The target was a bacterial ferritin, an iron-storage protein. The site lay where two stretches of its chain, distant in sequence, form a surface of helices and short loops.

Target sequence: MNQQLVDAFNAQIQAEFQSAYVYLGMAAWFTENNLPGFAQWMRVQWEEETQHAMKLFDFLHNRGERVVLRPLSAPGGTYTSALDVFEHVHHHEQSITSSINALYEHALNTKDLPSQIVLQWFINEQVEEEALVMEIIERLKLVGSDGPSIYLLDRQMATRPSAPTEA

Starting design, an 85-residue minibinder: SQREINEEFYKLINLHDAGIPPDSQDWSDAVRDLVKVSPAFAKELYRYFKALSESPEAGKLSKDDFQLFLALVYAMKKVFDELAQ

Computed backbone of the complex, before any changes:
């Protein structure tokens, strides 16, 4: 593989693990605020982002390239409401979408066909993730994130399927 | 605080999930605890779940969610009637 492309893949692995860590911090916040359905939703998201990082990790090794794990930052974040959390999620997912799209352009410019194939999966995932987050934001705006309807939404958030298999 | 309200409300959810019927003393005690934390919010919850259970939107609920909300309306009404005496 082109070395610049390998370096960009390693940067994306760090970004996916950082994303997982951000979601784990949000799960902690929801637990501490007694919204266990939202907390469970965030735990599933943490698992999915970890799997995204491992998909890139395994891809580099299948290509005979080295993985360089970079440091994670503390997830930060105090939040004022469930809506505030999901607005932060939306901005975060947009940033991830931008970095995936830039990595795909790198794969195009270097004519790396296997990298293009693996990144098309991530591009499609980001379309679905942004749409899901926007739907949740619109529901939170409609019902009020501190009103009685939050408990109906919290129960519905708890019905998200768990990540499939732990490897 | 909202955190305290959420905590007390989820005691009722946990009773439902454990299969404890809404006419039990456990439910009455949990409703009374919620009222102690915020009587205004307890009244708001009652009005919301009562209106939802009587609306066309009730058809969009799962069977378990619908039964939970009927149980909440019953138990909260029972306690509110007792407190009005």
């Amino acid at each position: 593989m082109n070395q610049q492309l390998v370096d960009a893949f390693n940067a994306q692995i760090q970004a996916e693990f950082q994303s997982a860590y951000v979601y784990l911090g949000m799960a902690a916040w929801f637990t501490e605020n007694n919204l266990p359905g939202f907390a469970q939703w965030m735990r599933v998201q943490w698992e999915e982002e970890t799997q995204h990082a491992m998909k890139l990790f395994d891809f580099l090794h299948n290509r005979g390239e080295r993985v360089v794990l970079r440091p994670l930052s503390a997830p930060g974040g105090t939040y004022t409401s469930a809506l505030d959390v999901f607005e932060h999620v939306h901005h975060h997912e947009q940033s991830i979408t931008s970095s995936i799209n830039a990595l795909y352009e790198h794969a195009l410019n270097t004519k790396d066909l296997p990298s293009q194939i693996v990144l098309q999966w991530f591009i499609n995932e980001q379309v679905e993730e942004e749409a899901l987050v926007m739907e949740i934001i619109e529901r939170l705006k409609l019902v009020g994130s501190d009103g009685p309807s939050i408990y109906l939404l919290d129960r519905q958030m708890a019905t998200r399927p768990s990540a499939p298999t732990e490897a | 605080s909202q955190r305290e309200i959420n905590e007390e409300f989820y005691k009722l959810i946990n009773l439902h999930d454990a299969g404890i019927p809404p006419d039990s003393q456990d439910w009455s005690d949990a409703v009374r605890d919620l009222v102690k934390v915020s009587p205004a919010f307890a009244k708001e919850l009652y009005r919301y779940f009562k209106a939802l259970s009587e609306s066309p939107e009730a058809g969009k609920l799962s069977k378990d969610d619908f039964q939970l909300f009927l149980a909440l309306v019953y138990a909260m009404k029972k306690v509110f009637d007792e407190l009005a005496q």

One stretch of the site ran from E32 to P36, the other from D146 to Q156. The binder's first helix spanned both, its third lay against target P148, and its fifth faced target L152 and R155. Every structure and outcome here was computed, and no binding was measured. Each variant was built on the working design, the best so far, and compared with it.

## Variant 1: R3K

R3K, in the first helix, left the prediction about level and was not kept. The arginine had hydrogen-bonded to the backbone of target E32 and, through its own backbone, to target N34. Lysine preserves the positive charge, which may have sufficed, although its placement was uncertain.

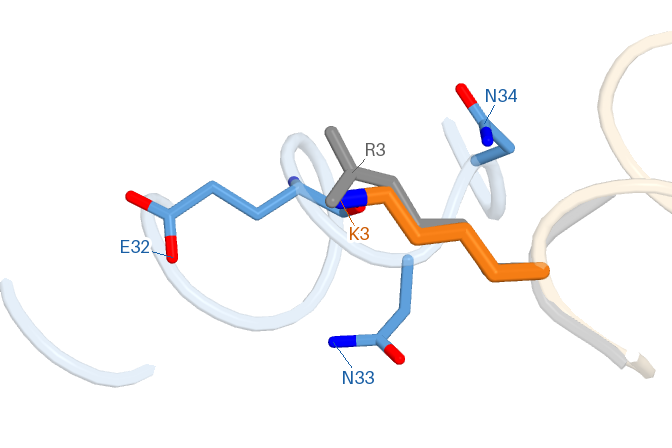
R3K beside target E32, N33 and N34, with the old side chain gray, the new one orange and target residues blue. Each close-up shows one of several predicted models, with close polar atoms joined by dashes; the text goes by what most predictions agree on, which may be fewer bonds.

## Variant 2: F49Y

The predicted effect of F49Y, in the third helix, was neutral. Phenylalanine had only grazed target P148, whereas tyrosine formed a hydrogen bond to its backbone. Polar groups give up water to make such bonds, which may have cancelled any gain. F49 stayed.

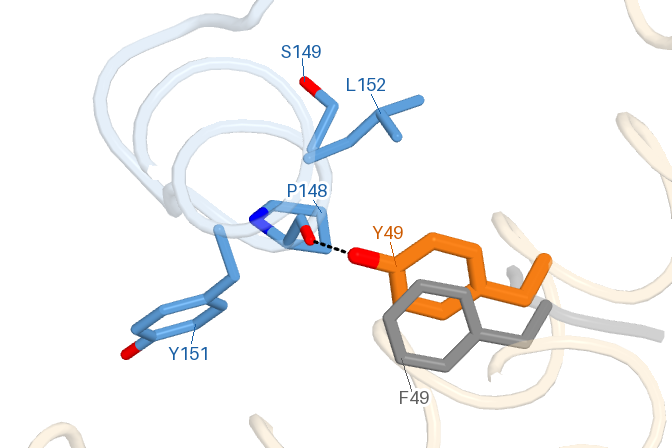
F49Y with target P148, S149, Y151 and L152.

## Variant 3: Y48F

Y48F, also in the third helix, came out about even in the prediction and was set aside. The tyrosine had rested against target P148 and S149. The tie suggested that its hydroxyl added little, but the model could not place the phenylalanine reliably.

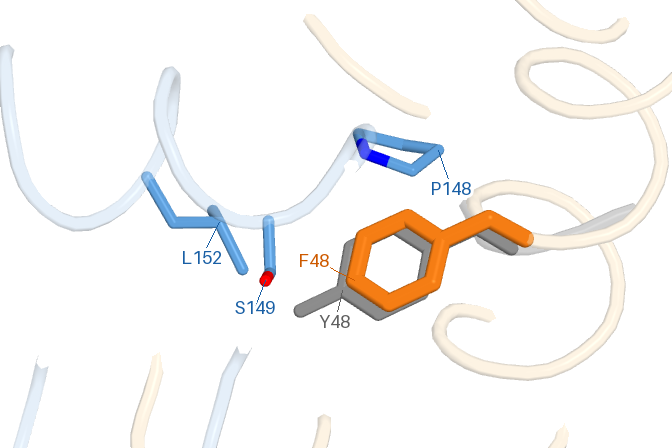
Y48F near target P148, S149 and L152.

## Variant 4: Y10D

With Y10D in the first helix, the modelled interaction got weaker, so Y10 remained. Its ring had lain against target P36 and Y151, with a hydrogen bond to target D154. The new contacts were uncertain, but aspartate would put a negative charge near D154, making repulsion a plausible cause.

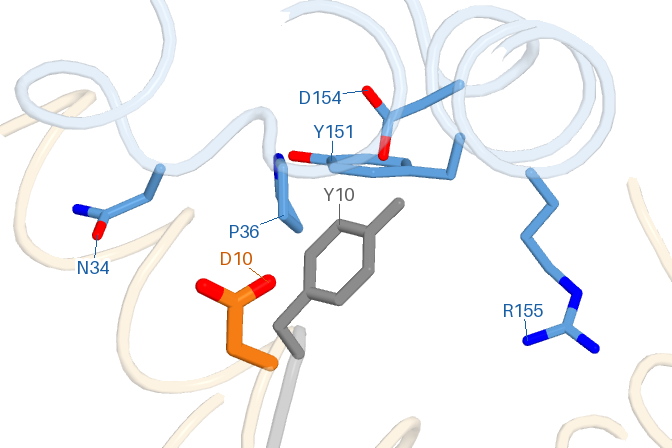
Y10D overlaid on the earlier design's pose, with target P36, Y151 and D154.

## Variant 5: N6F and I13M

The first-helix changes N6F and I13M came out behind in the prediction and were dropped. Binder N6 had hydrogen-bonded to target Y151 and the N33 backbone, while I13 only brushed target R155. Phenylalanine cannot reproduce an amide's hydrogen bonds, but neither new residue was reliably placed, and their effects could not be separated.

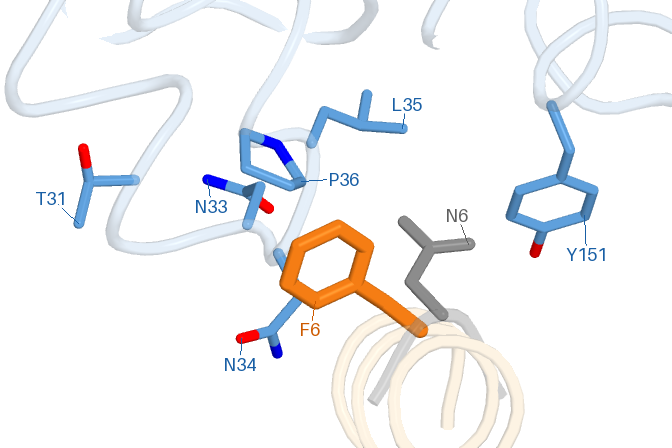
N6F overlaid on the earlier design's pose, with target N33, N34, L35 and Y151.

## Variant 6: Y10E and F49L

Combining Y10E with F49L made the design less likely to bind, by the model, and the starting sequence remained the working design. Neither replacement had a well-defined position. Glutamate may have repelled target D154, as suspected for aspartate, though losing the aromatic ring near target P148 could also have mattered.

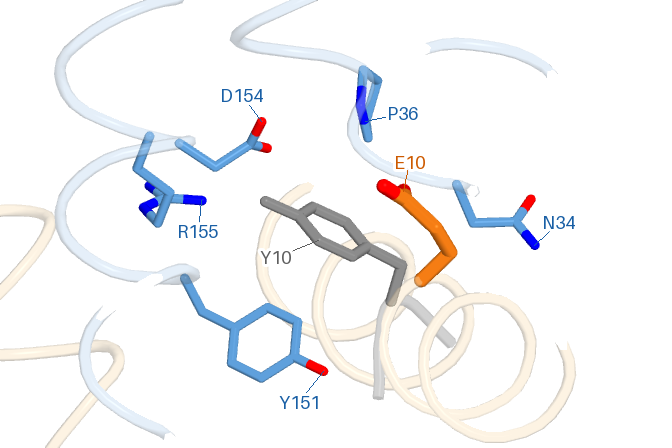
Y10E overlaid on the earlier design's pose, with target P36, Y151 and D154.

## Variant 7: F9M

F9M, in the first helix, had a large positive predicted effect and entered the working design. Both side chains leaned on target Y151. Elsewhere, binder N6 gained contact with target L35, and binder L45 lost contact with Y151. A flexible methionine may have fitted around the target's tyrosine better than a rigid ring, although these modest shifts did not fully explain so large a gain.

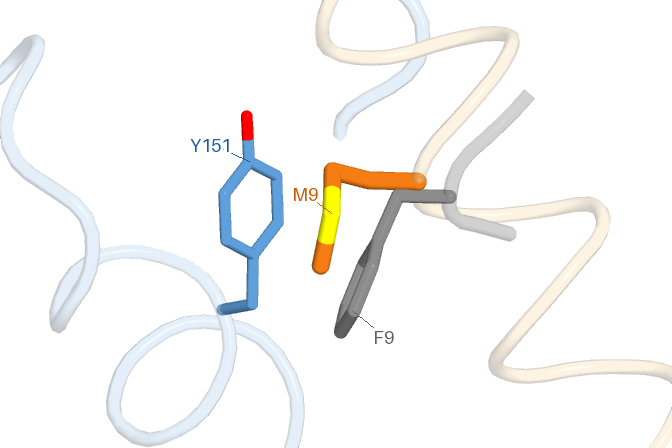
F9M beside target Y151.

## Variant 8: R3E

With R3E, the modelled interface deteriorated, and the change was rejected. In the working design, R3 touched target N33 and made a backbone hydrogen bond to N34. Glutamate barely reached either of these or target E32. Reversing the charge beside the acidic E32 may have discouraged this end of the helix from settling there.

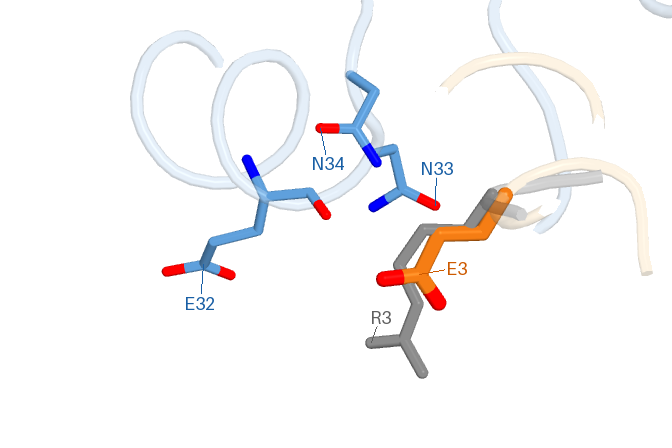
R3E with target E32, N33 and N34.

## Variant 9: F69V

F69V, in the fifth helix, came out ahead in the prediction and was carried forward with F9M. Although F69 had touched target L152 in the starting design, it had no consistent target contact in the working design. Valine nestled against L152, suggesting that a compact hydrophobic side chain suited this space better.

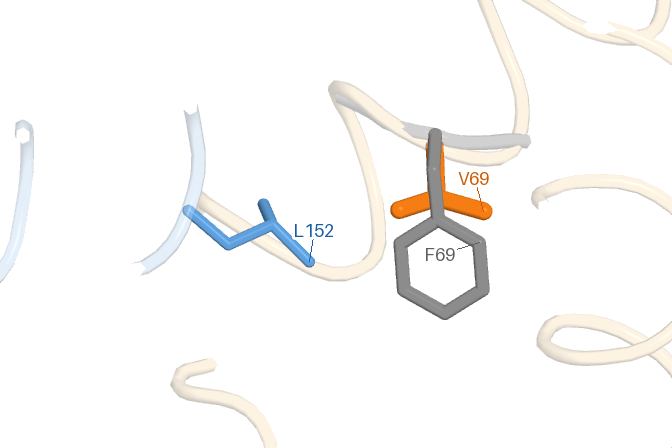
F69V beside target L152.

## Variant 10: N6L

N6L made the modelled interaction far weaker and was discarded. Asparagine had hydrogen-bonded to target Y151 and the N33 backbone while lying against N34 and L35. Leucine, similar in size but nonpolar, offered only packing with P36 and Y151.

The surrounding helix also shifted. Binder Q2, R3 and Y10 lost their respective links to target D146, N34 and P36, while Y10 and I13 met target R155. The amide probably helped hold the helix in register across the site.

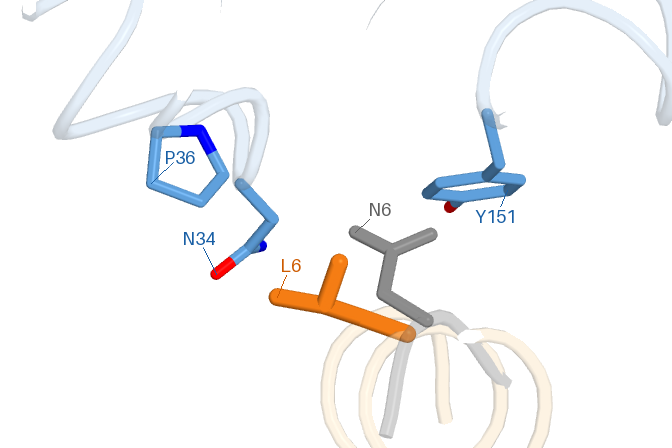
N6L with target N34, P36 and Y151, the old binder overlaid on the new pose.

## Variant 11: M9F and Y48F

Together, M9F and Y48F fell far behind in the prediction, and neither was kept. Position 9 still touched target Y151, and position 48 still touched P148 and S149. However, binder I13, F41 and D65 lost contact with target Y151, P148 and L152, respectively, while binder L45 returned to Y151. Since Y48F alone had been neutral and F9M strongly favorable, undoing the methionine was the likelier cause.

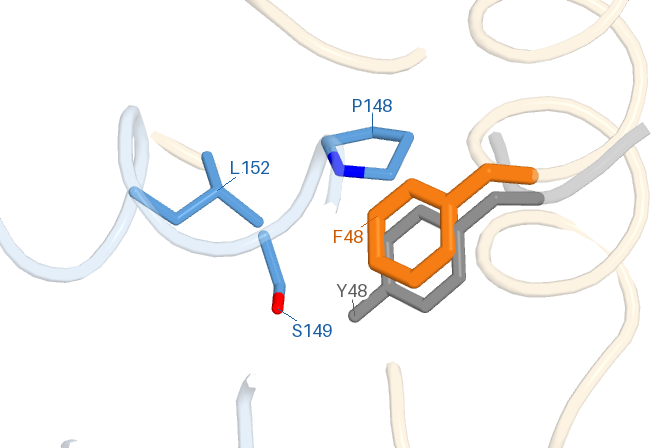
Y48F with target P148, S149 and L152.

## Variant 12: R3D and F41W

The predicted effect of R3D with the third-helix change F41W was negative, so the working design stood. Aspartate retained the backbone hydrogen bond to target N34, while tryptophan kept target P148 but exchanged Y151 for G147. Binder Q2, N6 and E44 lost contact with target D146, L35 and P148, respectively. An acid near target E32, the bulkier ring, or both could have been responsible.

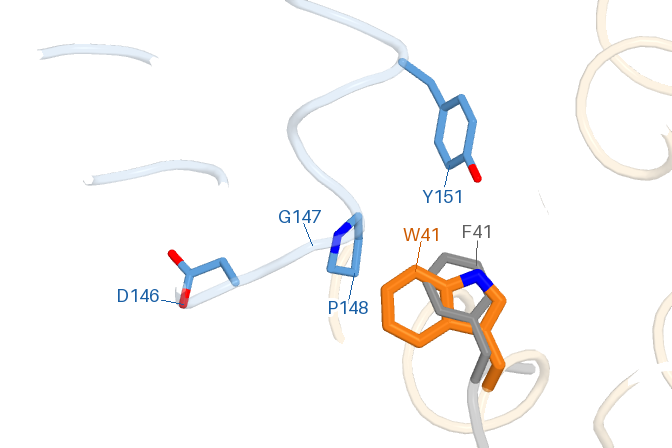
F41W near target D146, G147, P148 and Y151.

## Variant 13: Y10G

Y10G left the design about as likely to bind, by the model, and was not adopted. Glycine gave up the tyrosine's contacts with target P36, Y151 and D154 and made no lasting ones of its own, so the contacts did not explain the tie. It suggested that the earlier acidic replacements had suffered more from their charge than from losing the ring, though they were tried in a different background.

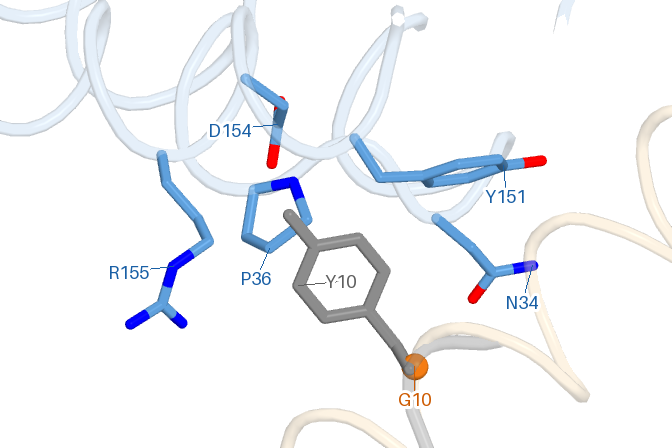
Y10G with target P36, Y151 and D154.

## Variant 14: N6W

With N6W, the modelled interface deteriorated sharply, and N6 was retained. The model found no dependable placement for tryptophan, whose large ring probably could not reproduce the small amide's bridge between target N33 and Y151. Every variant that put a hydrophobic residue here had fared worse.

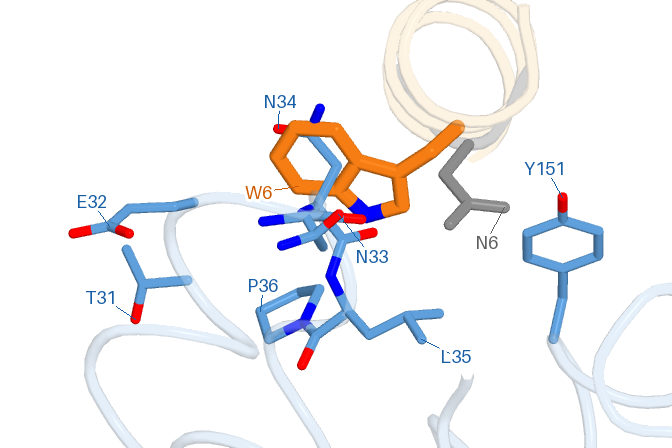
N6W overlaid on the earlier design's pose, with target N33, N34, L35 and Y151.

## Variant 15: L68D

L68D, in the fifth helix, had a strongly negative predicted effect and was rejected. Leucine had lain against target R155. An acid might seem a natural partner for arginine, but the aspartate could not be placed with confidence. Binder D64 and D65 had paired with R155 from the start, so the change may have crowded like charges while removing useful nonpolar surface.

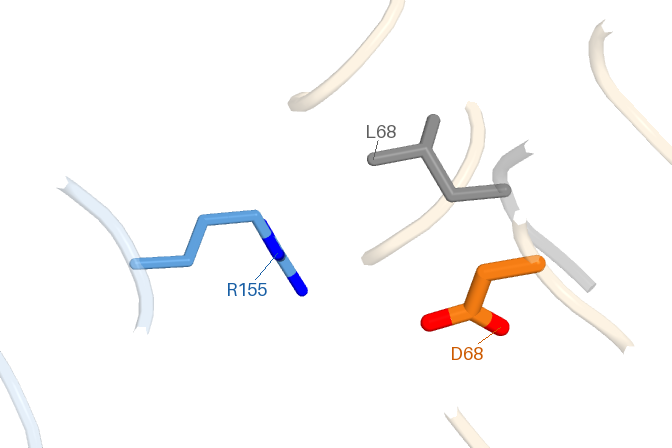
L68D beside target R155.

## Variant 16: E7K and Y48M

With E7K in the first helix and Y48M in the third, the modelled interaction got stronger, and both joined the working design. Position 7 only skimmed target N34 before and after, while methionine kept the tyrosine's contact with target P148 and lost that with S149. Lysine may have suited the site's acidic residues, or methionine may have fitted the proline better. The contacts did not settle this, and neither change was tried alone.

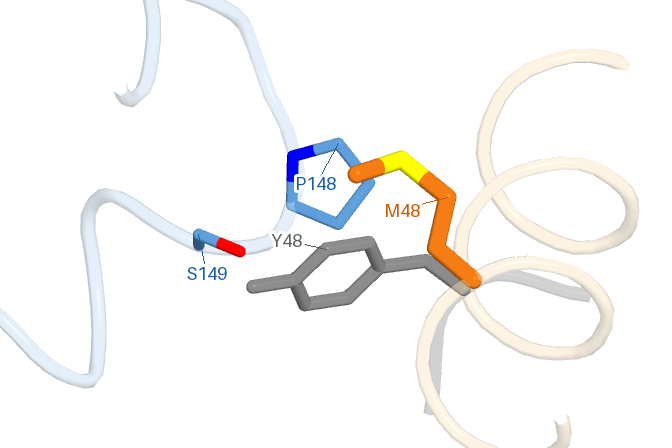
Y48M beside target P148 and S149.

## The resulting design

Variant 16 was the best overall. It carried E7K, F9M, Y48M and F69V, came out far ahead of the start in the prediction, and had a confidently modelled interface.

Final sequence: SQREINKEMYKLINLHDAGIPPDSQDWSDAVRDLVKVSPAFAKELYRMFKALSESPEAGKLSKDDFQLVLALVYAMKKVFDELAQ

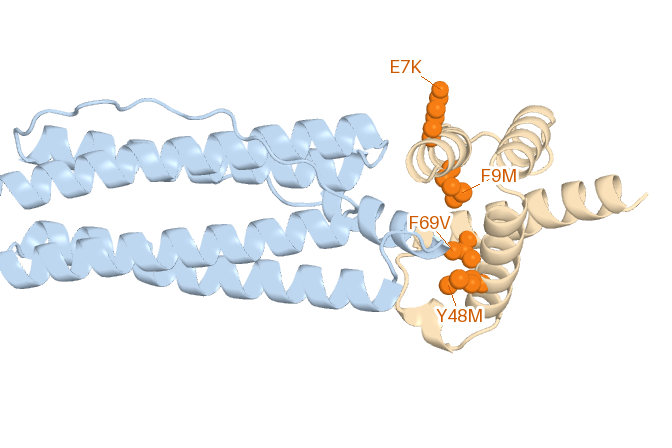
The final complex, with the target pale blue, the binder pale orange and side chains that differ from the start as orange spheres.

## What the predictions favored

Around target Y151, the predictions favored a small hydrogen-bonding amide at binder position 6, bridging to the N33 backbone, and a flexible hydrophobic methionine at position 9. Binder Q2, Y10, I13 and F41 completed that surface, although the Y10 side chain appeared dispensable.

Target P148 was covered by the largely nonpolar face formed by binder F41, E44, L45, M48 and F49, with M48 favored in combination with K7. At target L152, a compact valine at binder position 69 was preferred to phenylalanine. Target R155 formed salt bridges with binder D17, D64 and D65, which were never varied, and appeared to need a nonpolar neighbor at position 68.

The predictions argued against hydrophobic replacements for binder N6, phenylalanine at position 9, and acids at positions 3, 10 and 68. Overall, they favored well-fitted nonpolar side chains around an intact polar anchor, with negative charge kept away from target E32 and D154.